The surface this nanobody covers is a patch of loops and neighbouring strands on bacterial ribosomal RNA small subunit methyltransferase G, with nonpolar side chains at its centre and charged ones around them.

Target: MSERFIKTLSEGLSIMNLNPQGEVLRSFATYFNELKRWSAAYNITSLRDEREIALMLFLDSLLYLRAFRQKPGLKILDVGSGGGFPGLVIKVAIPMVEVTLLEPSRKRVAFLRHIIKKLKLHGADVVQGSIEDFVKVPRLYDVITTKALFRLYDFITKAAPLISDGGILVLSKGPNYGEELDEAERKLQERIKDYSIDIIPLAIPTTGIERNIIVVKKQNPSDTPGR

Starting nanobody: QVQLVESGGGLVQAGGSLRLSCAASGYTSSLVIVGWFRQAPGKEREGVAAMNWDTGQTLYADSVKGRFTISRDKGKNTVYLQMDSLKPEDTATYYCAALTTDTTTARWSHWGQGTQVTVSS

Co-folded model of the target and the binder:
Amino acid sequence: MSERFIKTLSEGLSIMNLNPQGEVLRSFATYFNELKRWSAAYNITSLRDEREIALMLFLDSLLYLRAFRQKPGLKILDVGSGGGFPGLVIKVAIPMVEVTLLEPSRKRVAFLRHIIKKLKLHGADVVQGSIEDFVKVPRLYDVITTKALFRLYDFITKAAPLISDGGILVLSKGPNYGEELDEAERKLQERIKDYSIDIIPLAIPTTGIERNIIVVKKQNPSDTPGR
Amino acid sequence: QVQLVESGGGLVQAGGSLRLSCAASGYTSSLVIVGWFRQAPGKEREGVAAMNWDTGQTLYADSVKGRFTISRDKGKNTVYLQMDSLKPEDTATYYCAALTTDTTTARWSHWGQGTQVTVSS
Repeated sequence: MSERFIKTLSEGLSIMNLNPQGEVLRSFATYFNELKRWSAAYNITSLRDEREIALMLFLDSLLYLRAFRQKPGLKILDVGSGGGFPGLVIKVAIPMVEVTLLEPSRKRVAFLRHIIKKLKLHGADVVQGSIEDFVKVPRLYDVITTKALFRLYDFITKAAPLISDGGILVLSKGPNYGEELDEAERKLQERIKDYSIDIIPLAIPTTGIERNIIVVKKQNPSDTPGR
Repeated sequence: QVQLVESGGGLVQAGGSLRLSCAASGYTSSLVIVGWFRQAPGKEREGVAAMNWDTGQTLYADSVKGRFTISRDKGKNTVYLQMDSLKPEDTATYYCAALTTDTTTARWSHWGQGTQVTVSS
């Protein structure tokens, strides 16, 4: 049924030194099967090939685990979650974290809620909306993720009100990420001092596809509240 | 509703051990994940250890791996935290918490009142 997906996923997990319990693998198989079913009707993703989905959506999302230390109760926001990448994949992999999936598309929100119910996930919720509206209610997150939706500068500025003290933003970029770093430094000017930016150079397992995980950390104690 | 009551806190010398207990009562069939959080003075509350109630799968914060062990006794509806090789930085109020099927939020929603652990050097 999903043999090629599971084979590809398991090979990649092994390379990443991730060895999830069998129930986690079964959850990913269920997620994959529902993704295919819903995408036939609602275009949740344009990808159709099982290997490509395992690599470009699931394993690609799991690279984000390299950006943060895991602990119970970690609060994660995934902006523009789409079909749940990376946020819902992270939640399936580490069920003791809290995940909020922010997604403007009605169809994708319905899909995300369906998966959460189908997998009986607890500690995950979906908010329909844009980050521009979401920031209007005070909430803070330890890890804020996005996948291929924002340029670095835009994500920093839009997500800044939501970052807890010591919290991080996480993005994944291809080989040309240097241009986005230069843009962010230029446009933030003095505000760049409020952040530190680290790059974790990775690749999608079993491939040579470069993924640079950009980690933007909010610097601890500011004497300039409200910037 | 699930109710959680911690016990076992106290004063201990660095290098010593303590075992915390958390008795769950009420709608305990709703338990999904149980865990321990701690809050030191002037710091935010942080997750320490958690366990899936049914499967026994665990997650530990890096700061306690190899020193702390979470366990449970399903027959007594009790979760434990065995704390070994204690350090002064482990000094905190320790809270038992649960993620359950019966909450209207997707968050750790059930909390005990906490038990104090003080590790002296």

Numbering is sequential along each chain, not by antibody convention. Every structure and change in binding here is predicted rather than measured.

Initially, the binder's framework and CDR2 cover the target's loop from R69 to G73, CDR1 and CDR2 meet P95 and M96, and CDR3 reaches E98 and the stretch from H122 to D125. Each candidate is built from, and compared with, the best design so far, called the reference.

## Candidate 1: N52→Y

With N52→Y in place, the binder is predicted to bind far more loosely. In CDR2, N52 only grazes the target's M96, and the tyrosine variant has no reliable placement on the target. The ring may be too bulky here. The starting design remains the reference.

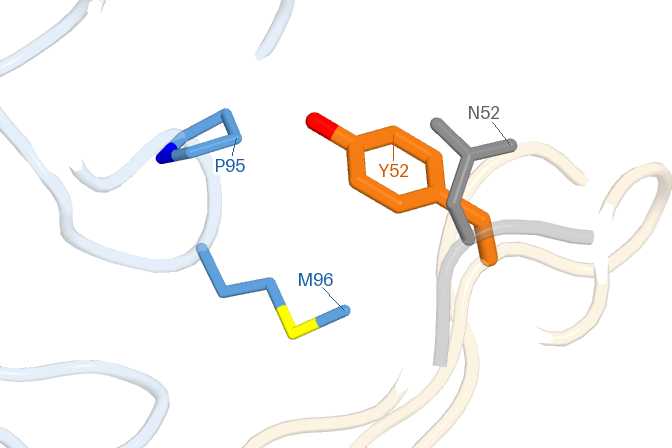
N52→Y beside the target's P95 and M96, with the old side chain gray, the new one orange and target residues blue. The close-ups each come from a single predicted structure, whose polar contacts are dashed; the discussion ignores those that don't recur across predictions.

## Candidate 2: W108→K

For W108→K, the predicted binding outlook is strongly negative. W108 in CDR3 lies against the target's E98 and forms a backbone hydrogen bond with it. Lysine might seem a natural partner for glutamate, yet no dependable complex emerges, suggesting that the ring matters more than an added charge. Tryptophan stays.

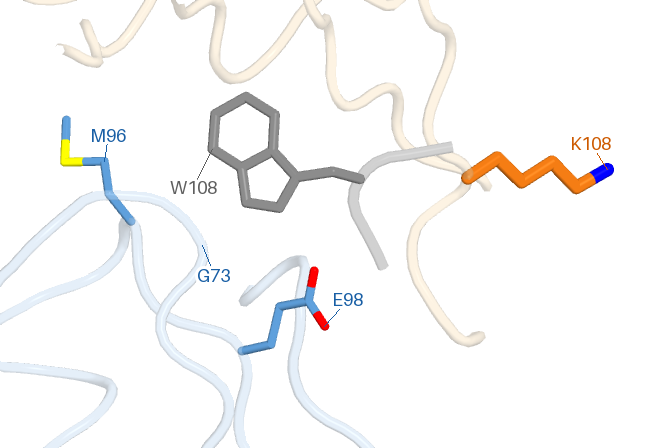
W108→K, laid onto the earlier pose, near the target's G73, M96 and E98.

## Candidate 3: T101→Q

Swap in T101→Q and the binder ends up weaker in the prediction. Both side chains touch the target's H122, but elsewhere in CDR3, A106 loses the target's D125. The longer glutamine may nudge the loop out of position, and it is not kept.

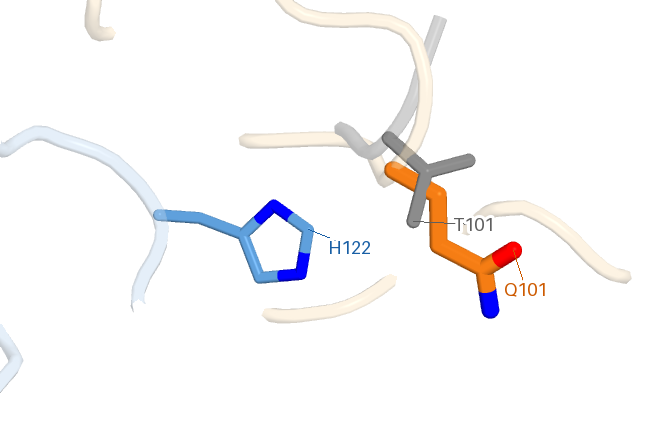
T101→Q beside the target's H122.

## Candidate 4: N52→Y and R107→T

Together, N52→Y and R107→T sharply weaken predicted binding. Threonine cannot replace the salt bridge from CDR3's R107 to the target's E98, and the binder's placement becomes uncertain. Since tyrosine alone already has this effect, we learn little about R107. Neither substitution is kept.

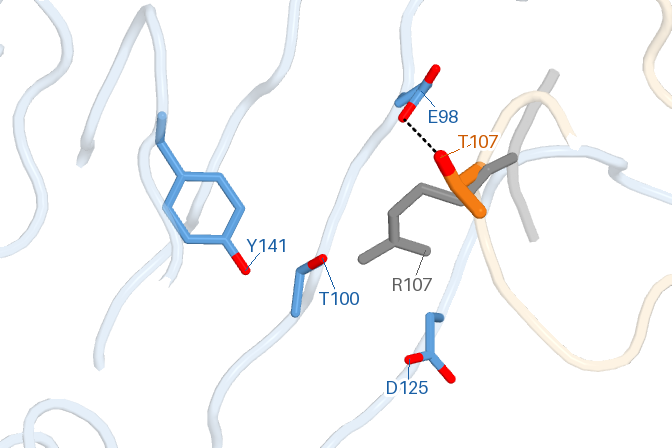
R107→T near the target's E98, T100, D125 and Y141.

## Candidate 5: L99→I and R107→T

Looking at L99→I with R107→T, the computed verdict is very unfavorable. In the reference, CDR3's L99 rests on the target's G123 while R107 pairs with E98; the variant finds no convincing fit. Removing the charge is the more drastic change and the likelier cause, though this pair cannot establish that. Both are dropped.

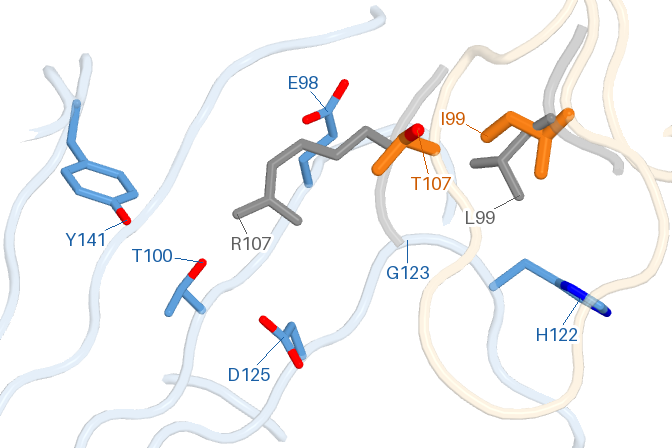
R107→T and L99→I near the target's E98, H122, G123 and D125.

## Candidate 6: W108→F

For W108→F, the predicted result is a gain in binding over the reference. Phenylalanine preserves the packing and backbone hydrogen bond with the target's E98 and adds contact with G73. The smaller ring probably settles better against this glycine-bearing loop, even though the binder's R107 now approaches the target's like-charged R139. This becomes the reference.

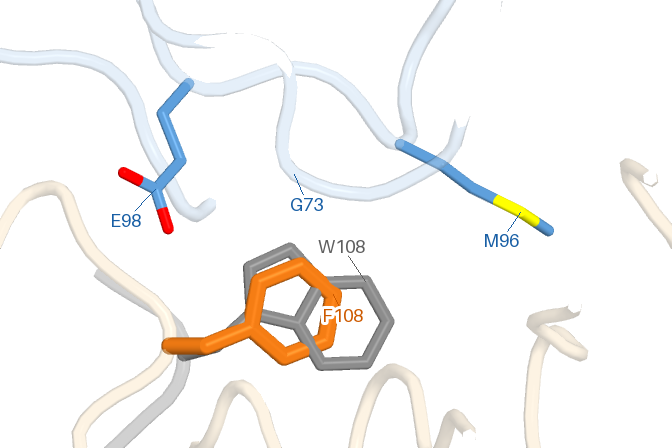
W108→F among the target's G73, M96 and E98.

## Candidate 7: I33→V and A50→V

With I33→V and A50→V, the binder is expected to bind more loosely. Position 33 in CDR1 still meets the target's M96, and position 50 in CDR2 still meets P72.

The changes appear elsewhere: the binder's F37 loses P72, F108 loses G73, E46 loses its salt bridge to K71, and K65 approaches the like-charged R69. New contacts from the binder's Q57 and L59 apparently do not compensate. Either valine could be responsible, and neither is retained.

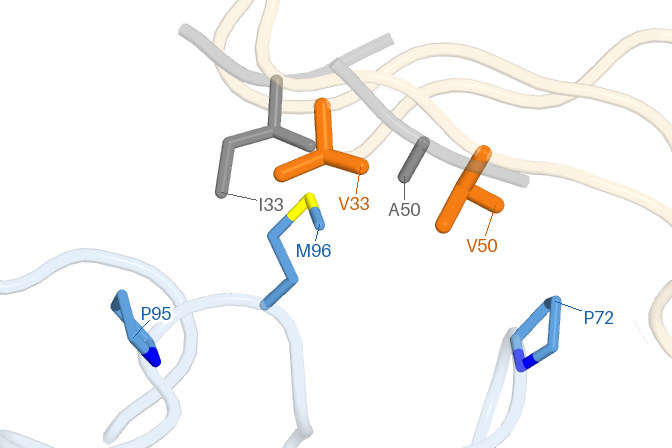
A50→V and I33→V near the target's P72, P95 and M96.

## Candidate 8: T101→S

The modelled binding outlook for T101→S is positive. Serine keeps the hydroxyl, sheds a methyl group and only brushes the target's H122, so extra contact does not explain the gain. Taken with the glutamine result, this suggests that CDR3 prefers little bulk here. S101 joins F108 in the reference.

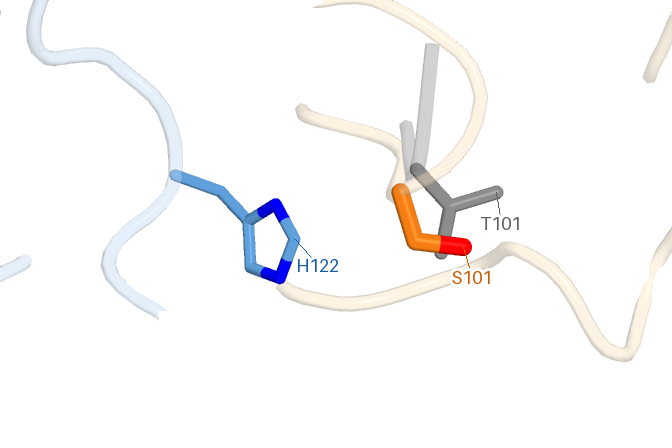
T101→S beside the target's H122.

## Candidate 9: V32→A

Swap in V32→A and the binder is predicted to bind much like the reference. Alanine in CDR1 still reaches the target's H122, and the binder's Q57 picks up M96. Valine's extra methyl groups seem to contribute little, but with no gain from removing them, V32 stays.

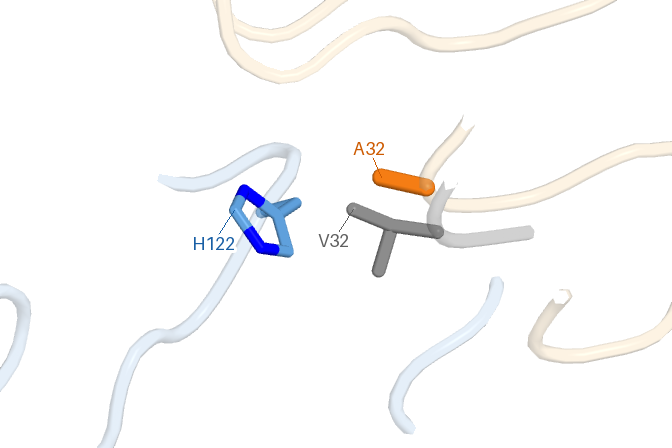
V32→A beside the target's H122.

## Candidate 10: N52→T

N52→T greatly weakens predicted binding. Where asparagine skims the target's M96, threonine skims both P95 and M96, and the binder's Q57 gains contact with each. These contacts do not explain the loss. The reference keeps N52.

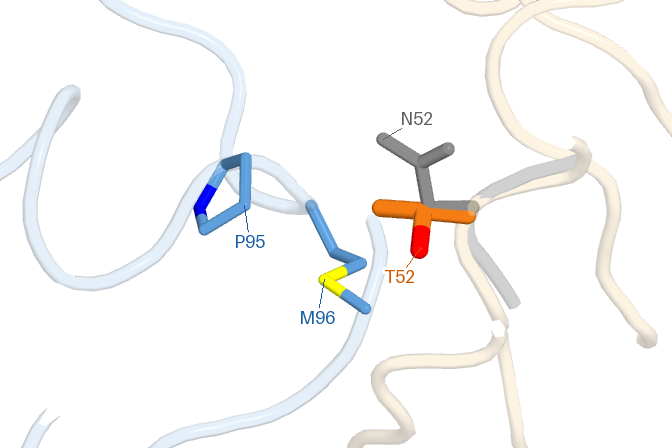
N52→T near the target's P95 and M96.

## Candidate 11: L99→I

Looking at L99→I alone, the predicted verdict is about neutral. Isoleucine keeps leucine's contact with the target's G123 and adds H122, while the binder's Q57 meets M96. The reference is unchanged, but this tolerance strengthens the suspicion that R107→T caused the loss in candidate 5.

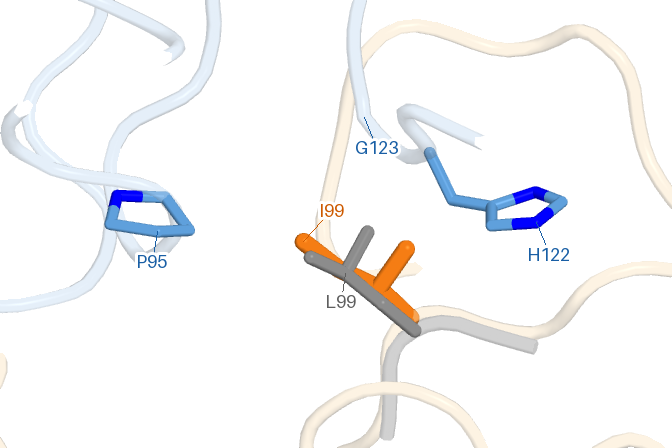
L99→I near the target's P95, H122 and G123.

## Candidate 12: V32→H and L99→Y

For V32→H with L99→Y, the computed result is a large loss in binding. Histidine maintains contact with the target's H122. Tyrosine touches H122 as well as G123 and hydrogen-bonds to the backbone of the target's V97, but the binder's F108 no longer packs against E98. The new rings may crowd this region, although their effects cannot be separated. Both are discarded.

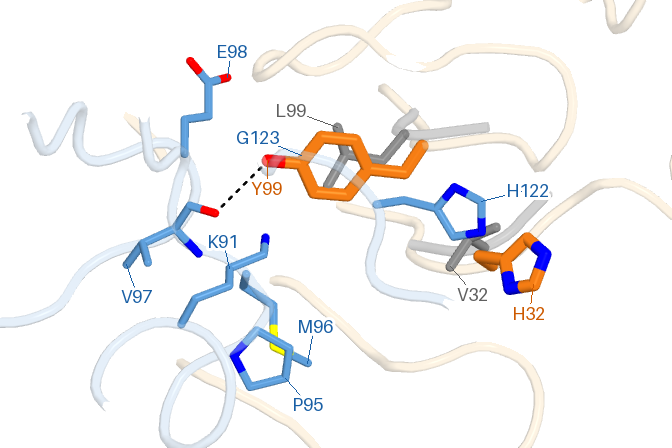
L99→Y and V32→H near the target's V97, E98, H122 and G123.

## Candidate 13: N52→L

With N52→L, the binder is modelled as binding far more loosely. It shifts on the target, so that position 52 grazes the target's R51 instead of M96, and the binder's D62 loses its salt bridge to R69. Leucine seems poorly suited to the original arrangement and is not kept.

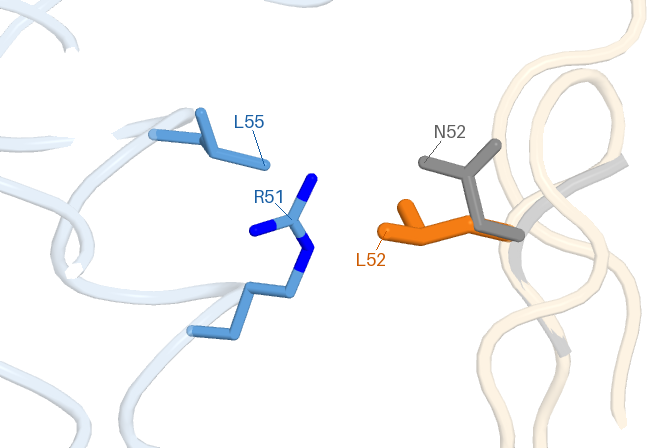
N52→L near the target's R51 and L55, with the old binder laid onto the new pose.

## Candidate 14: F108→H

The predicted binding outlook for F108→H is strongly negative. Phenylalanine nestles against the target's G73 and E98, whereas histidine leaves the complex without a trustworthy arrangement. Together with lysine, this suggests that the position needs a substantial hydrophobic ring, and that aromaticity alone is insufficient. F108 stays.

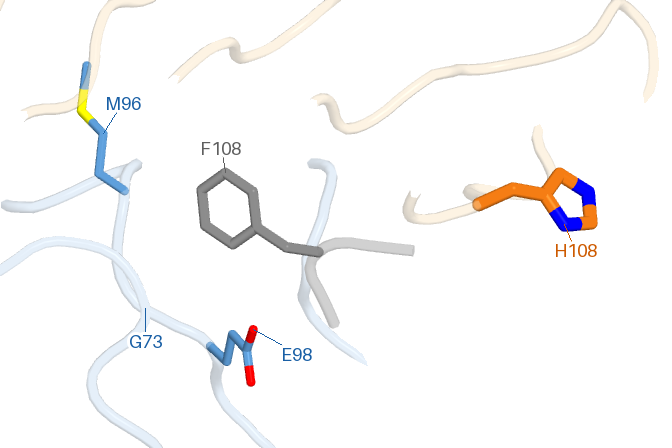
F108→H, laid onto the earlier pose, near the target's G73, M96 and E98.

## Candidate 15: M51→A and L99→N

Swap in M51→A and L99→N and the binder ends up much weaker in the prediction, with no well-defined placement. M51 in CDR2 hardly contacts the target's M96, but may support its own loop. Asparagine puts a polar amide where leucine meets the target's G123. Either change could be costly, and neither is carried forward.

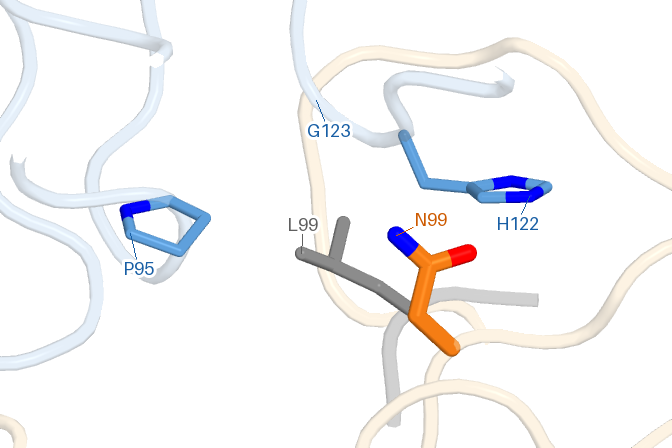
L99→N near the target's P95, H122 and G123.

## Candidate 16: N52→T and L99→I

Together, N52→T and L99→I improve predicted binding. T52 now sits against the target's P95, and I99 spans H122 and G123. The binder's Q57 gains P95 and M96 and its L59 gains Q70, although the salt bridge from E46 to K71 disappears.

Separately, these substitutions gave a large predicted loss and a neutral result, so the gain belongs to the pair. Perhaps isoleucine adjusts the fit enough for threonine to reach the proline properly. Both enter the reference.

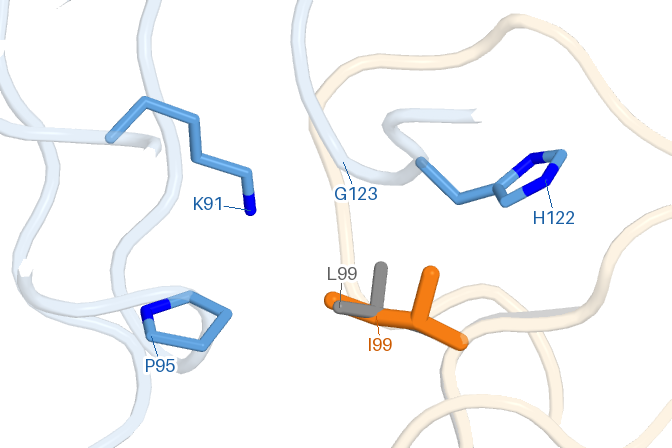
L99→I near the target's K91, P95, H122 and G123.

## Candidate 17: T52→E and D102→S

Looking at T52→E with D102→S, the computed verdict is very unfavorable. Glutamate touches the target's M96 instead of P95. The binder's I33 also loses P95, Q57 loses both P95 and M96, and E44 approaches the target's like-charged D165.

Position 102 in CDR3 makes no consistent target contact with either side chain. A charge on the nonpolar patch is therefore the likelier problem, although an effect of serine on loop shape cannot be excluded. Neither substitution is kept.

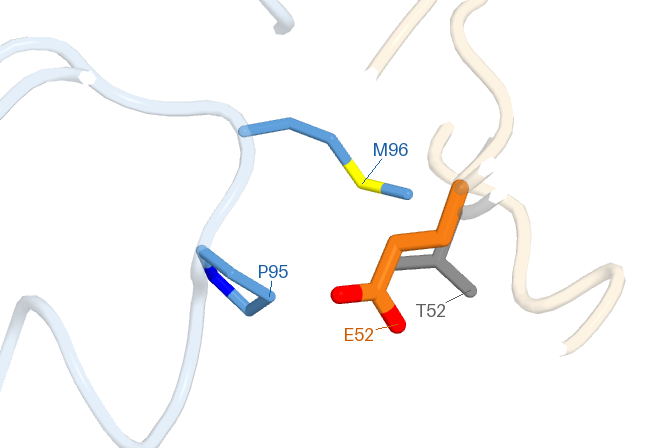
T52→E near the target's P95 and M96.

## What this target wants

The best design is candidate 16, carrying N52→T, L99→I, T101→S and W108→F. It is predicted to bind far better than the starting nanobody, with a confidently modelled interface.

Final sequence: QVQLVESGGGLVQAGGSLRLSCAASGYTSSLVIVGWFRQAPGKEREGVAAMTWDTGQTLYADSVKGRFTISRDKGKNTVYLQMDSLKPEDTATYYCAAITSDTTTARFSHWGQGTQVTVSS

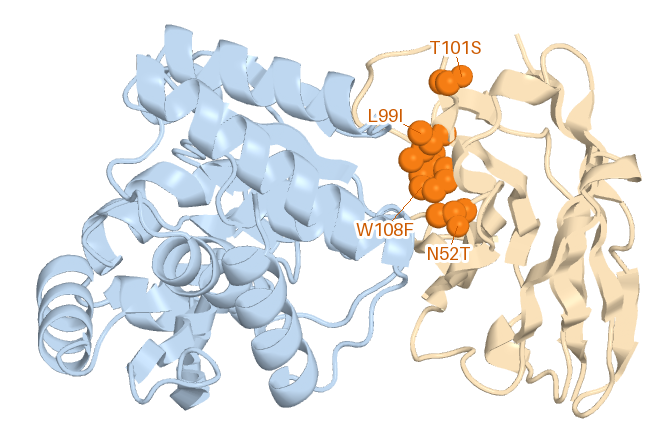
The final complex, with the target pale blue, the binder pale orange and the side chains that differ from the start as orange spheres.

The predictions favor a largely nonpolar cover for the target's P72, P95 and M96, supplied by the binder's I33, F37, A50 and L59, with T52 and Q57 alongside. Near the target's H122 and G123, they favor valine or alanine at 32, a branched aliphatic side chain at 99 and a small serine at 101, with A106 meeting A124 and D125. Threonine at 52 is favored only with isoleucine at 99.

Against the target's G73 and E98, phenylalanine is the preferred residue at 108. The salt bridges from the binder's R107 to E98 and D62 to R69 look worth preserving, though neither position was changed alone, while E46's bridge to K71 appears dispensable.

The predictions argue against lysine or histidine at 108, glutamine at 101, and tyrosine, leucine or probably glutamate at 52. They also discourage introducing rings at both 32 and 99, or valines at both 33 and 50. On this surface, they favor modest adjustments of shape, judged in combination, over added bulk.